The target is an aminomethyltransferase from a Tissierellia bacterium, possibly just one domain of it, and the binder is a nanobody. All structures and binding outcomes here are computed predictions, not assay measurements.

Target sequence: MAQKSGGLKRKIVGFELLDKRISRHGYEVYSENEKIGIVTTGYQSPTLQKSIGLALIDAQYAALGNEIYIDIRNKKVPAKIVSRSFYKK

Starting nanobody: EVQLVESGGGVVQPGGSLRLSCAASGSISSAEFMAWYRQAPGKQRELVALIDSDGDTDSADSVKGRFTISRVNAKDTVYLQMNSLRPEDTALYYCYMLRFVGDDEDQYWGQGTLVTVSS

Backbone model:
């Protein structure tokens, strides 16, 4: 198993779930079998009709369109990284 | 162990302003994410505003243009300036800090400060 201690910069990204489930703050984010981050918020967007959120994840996984997984009650639910621009300054 | 203590909550009329403070008992310079959440009775706790380690900020659409988060690392303090307050902003407001030690996350919550916007 490749060991990687922390030290990589992390980024806040937006994500859309490919599922009706809602992510919550504190849920874990995975790439394949590796935990890469934590959900910071999630909700159902009535405008987009999608389950969306923000997560703080290892920057190496943060490319727009990249597939990630949110662990929701022991089920790895697929999500796609999107711009966090829906959380405007 | 870091403790977060919020202050500045109170009762205010609609259209009013409040400034919340979150004092940390230790350094916040290593925090990768600091934020304010709020929880109204019967609702889920929701993210209101965030600030990352680079000082970039975001806020929820419901408070956009009205609430501003800031952090002063030298004082180990995070602020939330709340303007144009509305009755729907009534909630318990929590300060939150997330930092990593290697791959392990450390999460810290304050006990909350109550904001009541009377109609």
């Amino acid at each position: 198993m490749a060991q990687k201690s922390g030290g990589l910069k992390r980024k806040i990204v937006g994500f859309e779930l490919l599922d009706k489930r809602i992510s919550r703050h504190g849920y874990e984010v995975y790439s394949e079998n590796e935990k890469i981050g934590i959900v910071t918020t999630g909700y159902q967007s009535p405008t987009l009709q999608k389950s969306i959120g923000l997560a703080l994840i290892d920057a190496q996984y943060a490319a727009l369109g990249n597939e990630i997984y949110i662990d929701i009650r022991n089920k790895k639910v697929p999500a796609k990284i999107v711009s966090r621009s829906f959380y405007k300054k | 162990e870091v403790q977060l203590v919020e202050s500045g909550g109170g009762v205010v009329q609609p259209g009013g302003s409040l400034r919340l403070s979150c004092a940390a008992s230790g350094s916040i310079s290593s925090a990768e994410f600091m934020a304010w959440y709020r929880q109204a009775p019967g609702k889920q706790r929701e993210l209101v505003a965030l600030i990352d380690s680079d000082g970039d900020t975001d806020s929820a659409d419901s408070v956009k243009g009205r609430f501003t988060i800031s952090r002063v690392n030298a004082k180990d303090t995070v602020y939330l300036q709340m303007n144009s307050l509305r009755p729907e902003d009534t909630a318990l407001y929590y300060c939150y800090m997330l930092r990593f030690v290697g791959d392990d996350e450390d999460q810290y919550w304050g006990q909350g400060t109550l904001v009541t916007v009377s109609s």

Residues are numbered sequentially along each chain, not by an antibody scheme. In the starting design, CDR1 sets E32 against the target's R10 and F33 against its I12 and T40. In CDR2, D54 and D58 form salt bridges with target K9 and R84. CDR3 reaches target L56 through L98, R10 through F100 and G102, and K35 and I38 through E105. The framework also takes part: Y37 and W109 rest on target H25, Q44 on R24, L47 and A60 on Y87, and K64 on K88.

Each variant is compared with its parent, the best design up to that point.

## L50F

The binder's L50, in CDR2, only grazes target L54. Against the target, the L50F variant is predicted to perform better than the starting design.

F50 packs against target I12, R84 and F86, and binder Q44 gains a hydrogen bond to target R24. The larger ring probably fills a mostly nonpolar space that leucine leaves open. This variant becomes the parent.

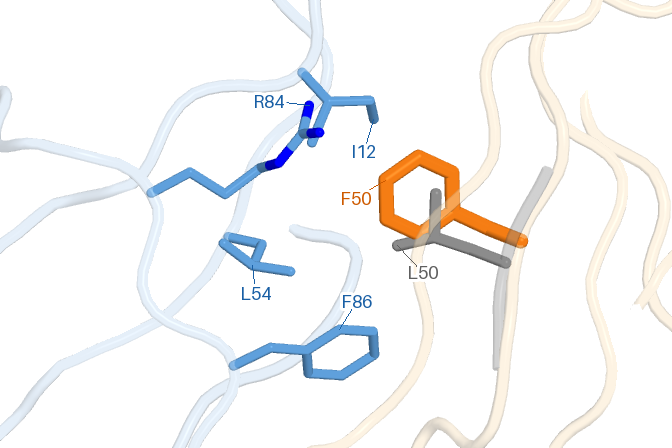
L50F near target I12, L54, R84 and F86, with the old side chain gray, the new one orange and target residues blue. In every panel, a dashed line is a polar contact in that particular model; some don't hold up in repeat predictions, and the text doesn't count them.

## F50W and G102R

Binder F50 lies against target I12, R84 and F86, while G102 in CDR3 hydrogen-bonds to target R10 through its backbone. Together, F50W and G102R are predicted to make the nanobody bind worse.

W50 keeps only I12, and R102 finds no lasting partner. Tryptophan may fit the space poorly, and arginine brings positive charge toward an already basic patch. Either could be responsible, and neither is kept.

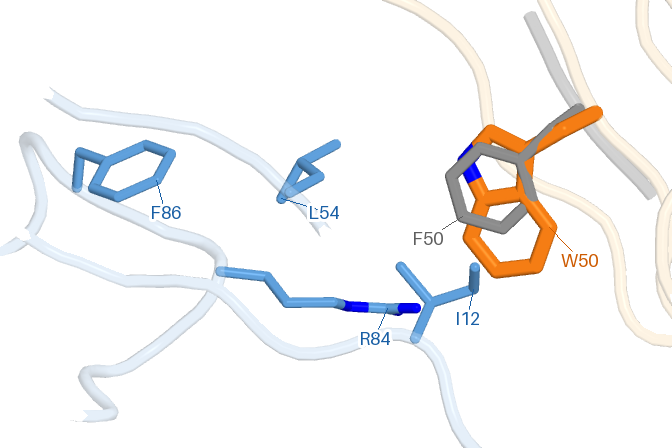
F50W beside target I12, L54, R84 and F86.

## E32W, G102E and E105Y

Binder E32 forms a salt bridge with target R10, which G102 also holds. Binder E105 pairs with target K35 and touches I38, but sits near the like-charged E28. Benchmarked against the parent, the variant with E32W, G102E and E105Y ranks far lower for predicted binding.

W32 leans on target K9 and R10, E102 hardly reaches R10, and Y105 hydrogen-bonds to E28 while packing on K35 and I38. The new contacts apparently cannot replace the two salt bridges and the backbone hydrogen bond, though the blame cannot be divided. The parent stays.

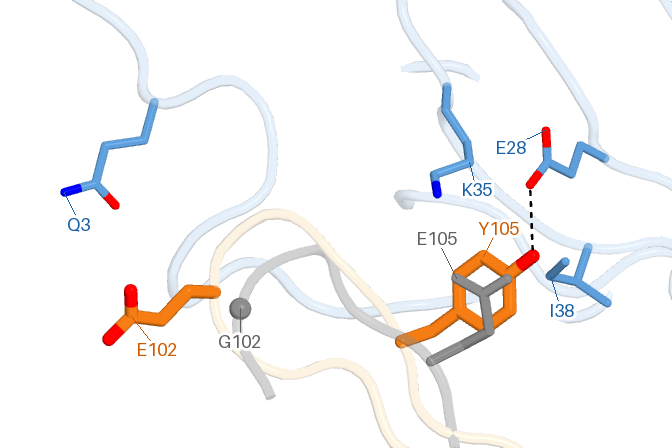
E105Y and G102E with target Q3, E28, K35 and I38.

## L98T and F100M

In CDR3, L98 rests on target L56 and F100 on target R10. Carrying L98T and F100M, the binder is expected to attach less firmly.

M100 still meets R10, but T98 only brushes I38 and L56. New polar contacts appear, including salt bridges from binder D52 to target R84 and binder E105 to target R10, yet they do not compensate. Thinner nonpolar packing from one or both substitutions is a plausible cause. Both are dropped.

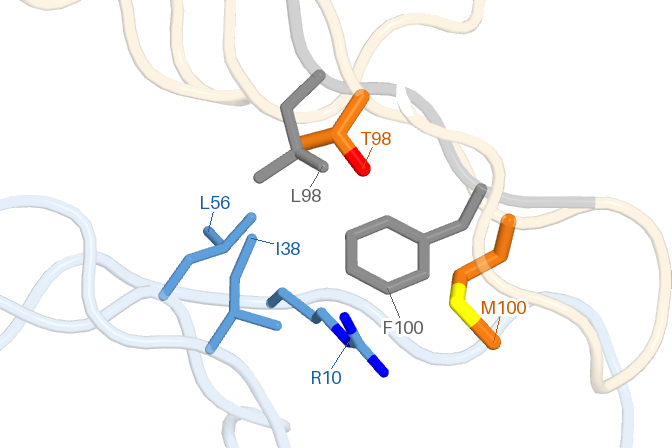
L98T and F100M near target R10, I38 and L56.

## E32W, F33M and E105R

Binder E32 and E105 pair with target R10 and K35, and F33 covers target I12 and T40. With E32W, F33M and E105R present, the binder's modelled hold loosens greatly.

No reliable pose emerges, so there are no new contacts to read. Removing two acids and adding an arginine probably suits this basic surface badly, and losing the F33 ring may add to the cost. None is carried forward.

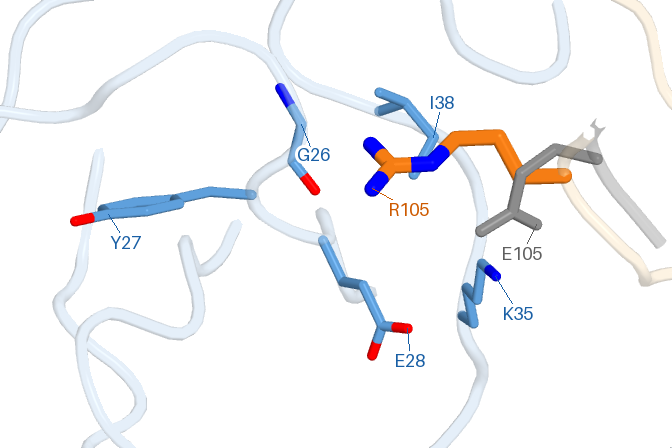
E105R, laid onto the parent's pose, with target G26, Y27, E28, K35 and I38.

## F33W

Binder F33 sits on target I12 and T40. The F33W variant is predicted to perform worse than the parent.

W33 touches the same residues, but the pose shifts and binder D58 loses its salt bridge to target R84. The bulkier ring seems to be accommodated only by moving the nanobody. F33 stays.

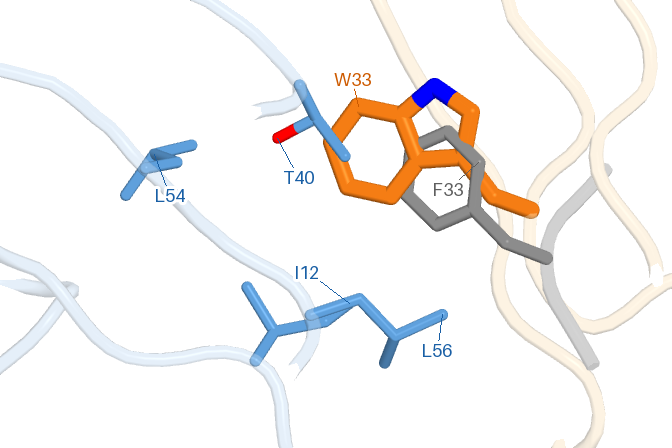
F33W beside target I12, T40, L54 and L56.

## E105I

Binder E105 lies between target K35, which attracts it, and E28, which repels it, and also touches I38. E105I makes no real difference to predicted binding.

I105 keeps the I38 contact and binder Q107 joins it there, while binder L98 slips off target L56. Losing an attraction and a repulsion together may roughly cancel, so this salt bridge looks dispensable on its own. The parent is unchanged.

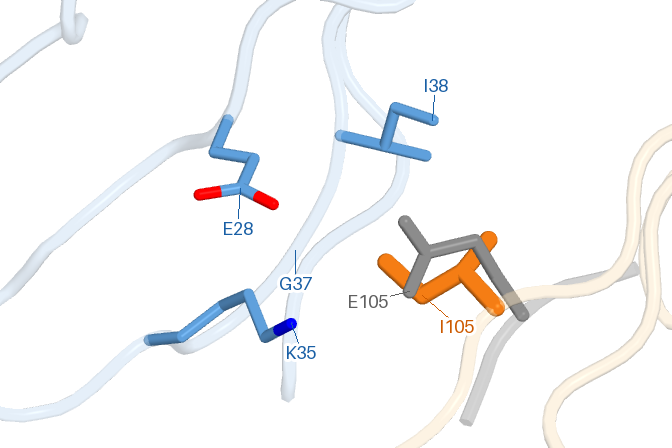
E105I with target E28, K35, G37 and I38.

## F50G

The ring of binder F50 meets target I12, R84 and F86. Set against the parent, the F50G variant ranks far lower for computed binding.

The nanobody no longer has a convincing pose. Glycine presumably leaves a cavity in the interface and may also loosen the binder's own strand. F50 is retained.

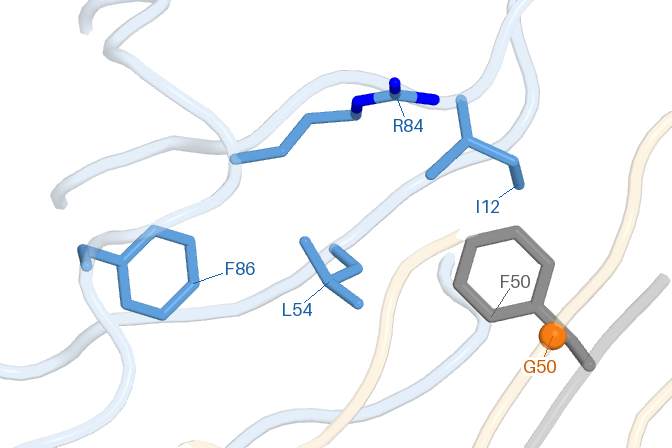
F50G near target I12, L54, R84 and F86.

## D56Y

In the parent, D56 of CDR2 forms a salt bridge with target R84. Carrying D56Y, the binder is expected to attach much less firmly.

Y56 packs on R84, but the pose moves, and both F50 and D58 of the binder lose their contacts with that arginine. The ring's bulk may displace its neighbors, which could matter more than the missing charge. The substitution is discarded.

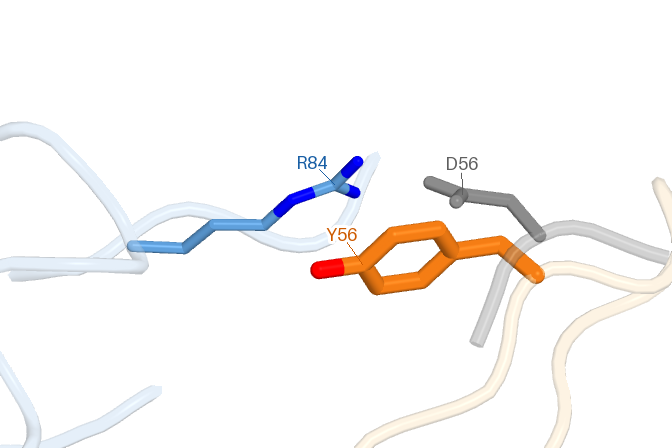
D56Y beside target R84.

## Q107S

Binder Q107, in CDR3, makes only glancing contact with target G26. With Q107S, the predicted hold stays about the same.

S107 has no stable partner. Elsewhere, binder Y96 picks up target H25 and binder D61 picks up K88, while Q44 loses its hydrogen bond to target R24. Position 107 appears peripheral, and the parent stands.

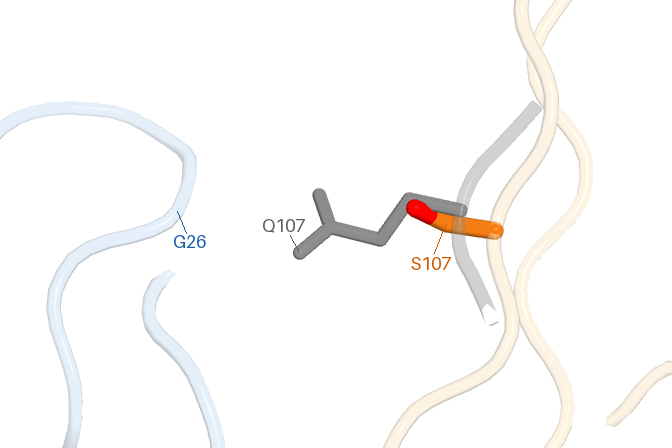
Q107S near target G26.

## D103E

Binder D103, also in CDR3, brushes target Q3, K4, R10 and K35. The D103E variant is predicted to perform on par with the parent.

E103 settles on none of them. The charge is conserved, and extra reach apparently offers little at this loosely engaged position. D103 stays.

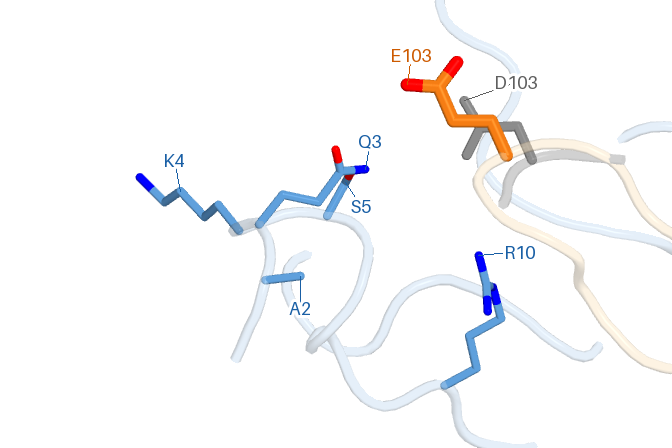
D103E with target A2, Q3, K4, S5 and R10.

## D52E, D58S and S59W

In CDR2, D52 has no consistent target contact, D58 pairs with target R84 and touches F86, and S59 just skims F86. Together, D52E, D58S and S59W are predicted to make the nanobody bind better.

E52 packs on target I12 and forms a salt bridge with R84, to which S58 now hydrogen-bonds. W59 lies against target K89 and makes a backbone-to-backbone hydrogen bond with K88. Binder L47 also engages target Y87, and F50 reaches L54. The longer acid seems to take over the pairing with R84 while the contact spreads along the target's C-terminal loop. No single substitution can be credited, and all three enter the new parent.

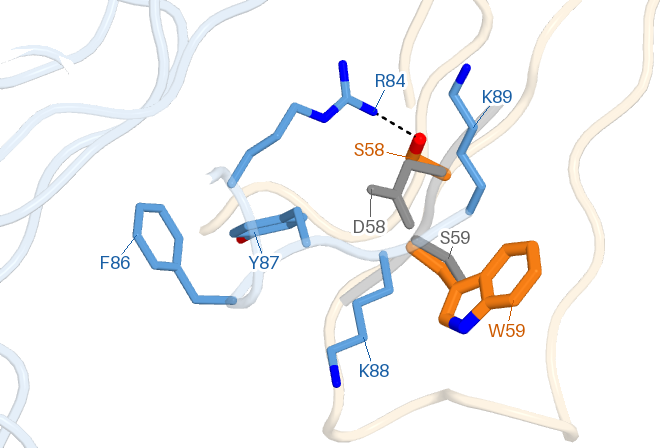
D58S and S59W with target R84, F86, Y87, K88 and K89.

## L98I

Binder L98 packs against target L56. Benchmarked against the new parent, the L98I variant ranks about equally for predicted binding.

I98 keeps that contact, and binder Q107 gains one with target I38. Either of these similarly sized nonpolar side chains appears to serve. The parent keeps L98.

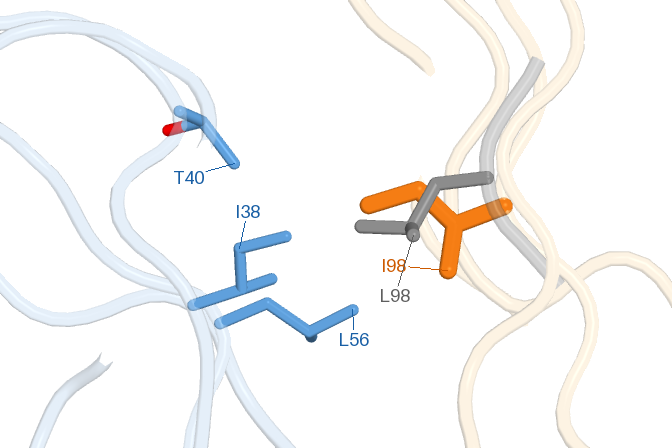
L98I near target I38, T40 and L56.

## F50L and W59S

Binder F50 now touches target I12, L54, R84 and Y87, and W59 holds K88 and K89. With F50L and W59S restoring both starting residues, the binder is expected to attach far less firmly.

No dependable pose is found. This suggests that E52 and S58 cannot support the interface without at least one of the two aromatic side chains, though it does not show which. Both aromatics stay.

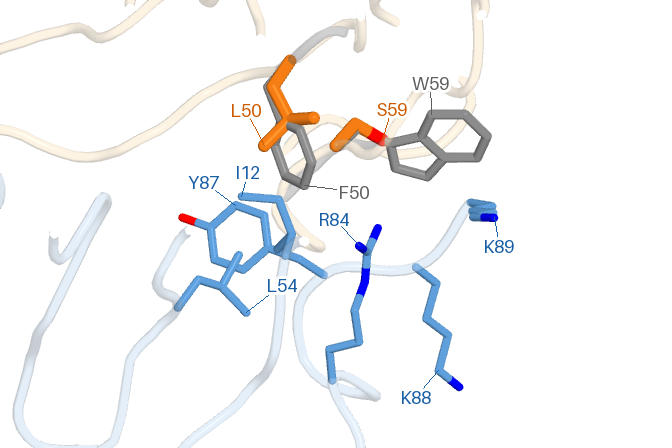
F50L and W59S, laid onto the parent's pose, with target I12, L54, R84, Y87, K88 and K89.

## D56S and L98I

In this parent, binder D56 forms a salt bridge with target K89, and L98 rests on target L56. Provided D56S and L98I are both present, the modelled hold tightens.

S56 packs against K89, and I98 stays on L56. Binder S58 gains a hydrogen bond to the backbone of target Y87, and Q107 meets I38. Meanwhile, W59 loses its backbone bond to target K88, F50 leaves R84, and E105 leaves I38.

Since L98I alone is neutral on the same parent, D56S is the likelier source of the gain, alone or in combination. A small, uncharged residue may let CDR2 settle more comfortably, although the mixed contact changes do not clearly explain the result. This variant becomes the parent.

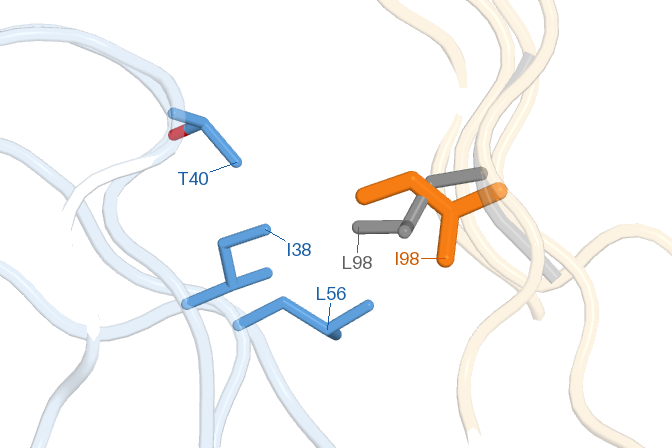
L98I beside target I38, T40 and L56.

## F33E, S56D and S58D

Binder F33 covers target I12 and T40, S56 touches K89, and S58 hydrogen-bonds to R84 and the Y87 backbone. The variant with F33E, S56D and S58D is predicted to perform far worse than the parent.

Its placement on the target is too uncertain to read. Both aspartates occur in earlier designs that dock, so suspicion falls on F33E, which puts a charge against nonpolar I12. Crowding acids around binder E52 could also contribute. None is kept.

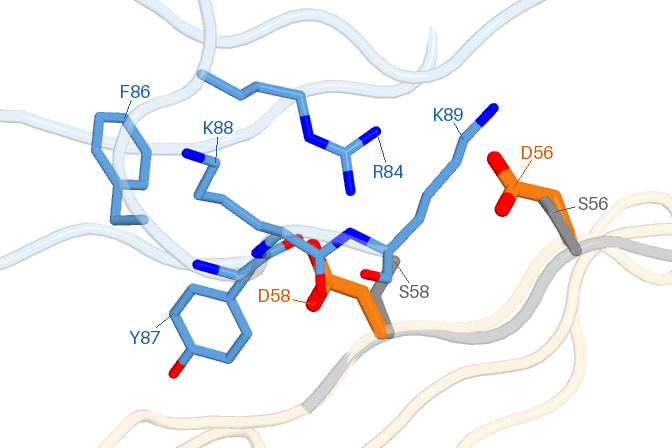
S58D and S56D, laid onto the parent's pose, with target R84, F86, Y87, K88 and K89.

## E32Q, S56E and S58K

Binder E32 pairs with target R10, while S56 and S58 hold the loop from R84 to K89. Together, E32Q, S56E and S58K are predicted to make the nanobody bind much worse.

Q32 loses the salt bridge and only grazes target L56. E56 pairs with target R84, but K58 brings a positive charge close to that arginine and packs on K88. The pose shifts, and binder F50 leaves target L54 and Y87. Repulsion and the lost R10 pairing are both plausible causes. The parent stays.

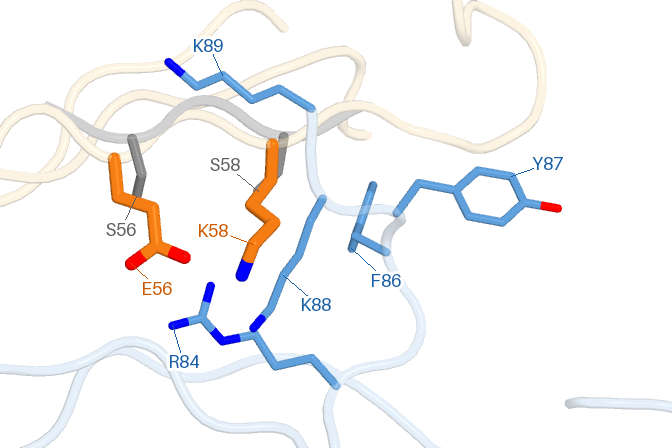
S58K and S56E with target R84, F86, Y87, K88 and K89.

## The final design

The best design carries L50F, D52E, D56S, D58S, S59W and L98I. Its predicted binding is far better than that of the start, and its interface is modelled with confidence.

Final nanobody: EVQLVESGGGVVQPGGSLRLSCAASGSISSAEFMAWYRQAPGKQRELVAFIESDGSTSWADSVKGRFTISRVNAKDTVYLQMNSLRPEDTALYYCYMIRFVGDDEDQYWGQGTLVTVSS

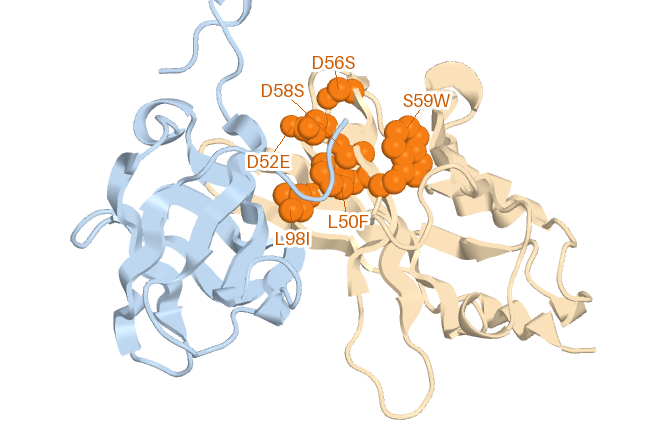
The whole final complex, with the target pale blue, the binder pale orange and side chains that differ from the start as orange spheres.

## What the target wants from a binder

The predictions favor nonpolar packing on the target's strands, bordered by acids and small polar residues that meet its basic side chains. Binder F33 covers target I12 and T40, and F50 covers I12, L54 and Y87. Phenylalanine is the best residue tried at both positions. Leucine or isoleucine at 98, together with F100, covers target L56, while the framework holds R24, H25, T41 and Y87.

Along the target's C-terminal loop, the favored set is E52 pairing with R84, D54 with K89, and serines at 56 and 58. W59 belongs to this set, although it has no clear target contact in the final model. Target R10 is held by binder E32, D103 and the backbone of G102. Every variant replacing E32 or G102 fares worse, though always alongside other substitutions. Positions 103, 105 and 107 each tolerate a conservative or uncharged replacement.

The predictions argue against removing the ring at 50, enlarging the one at 33, placing a bulky residue at 56, or adding positive charge near target R10, K35 and R84, although that last point rests on combined variants. Extra acids are not automatically helpful either: on this basic surface, fit appears to matter more than the number of salt bridges.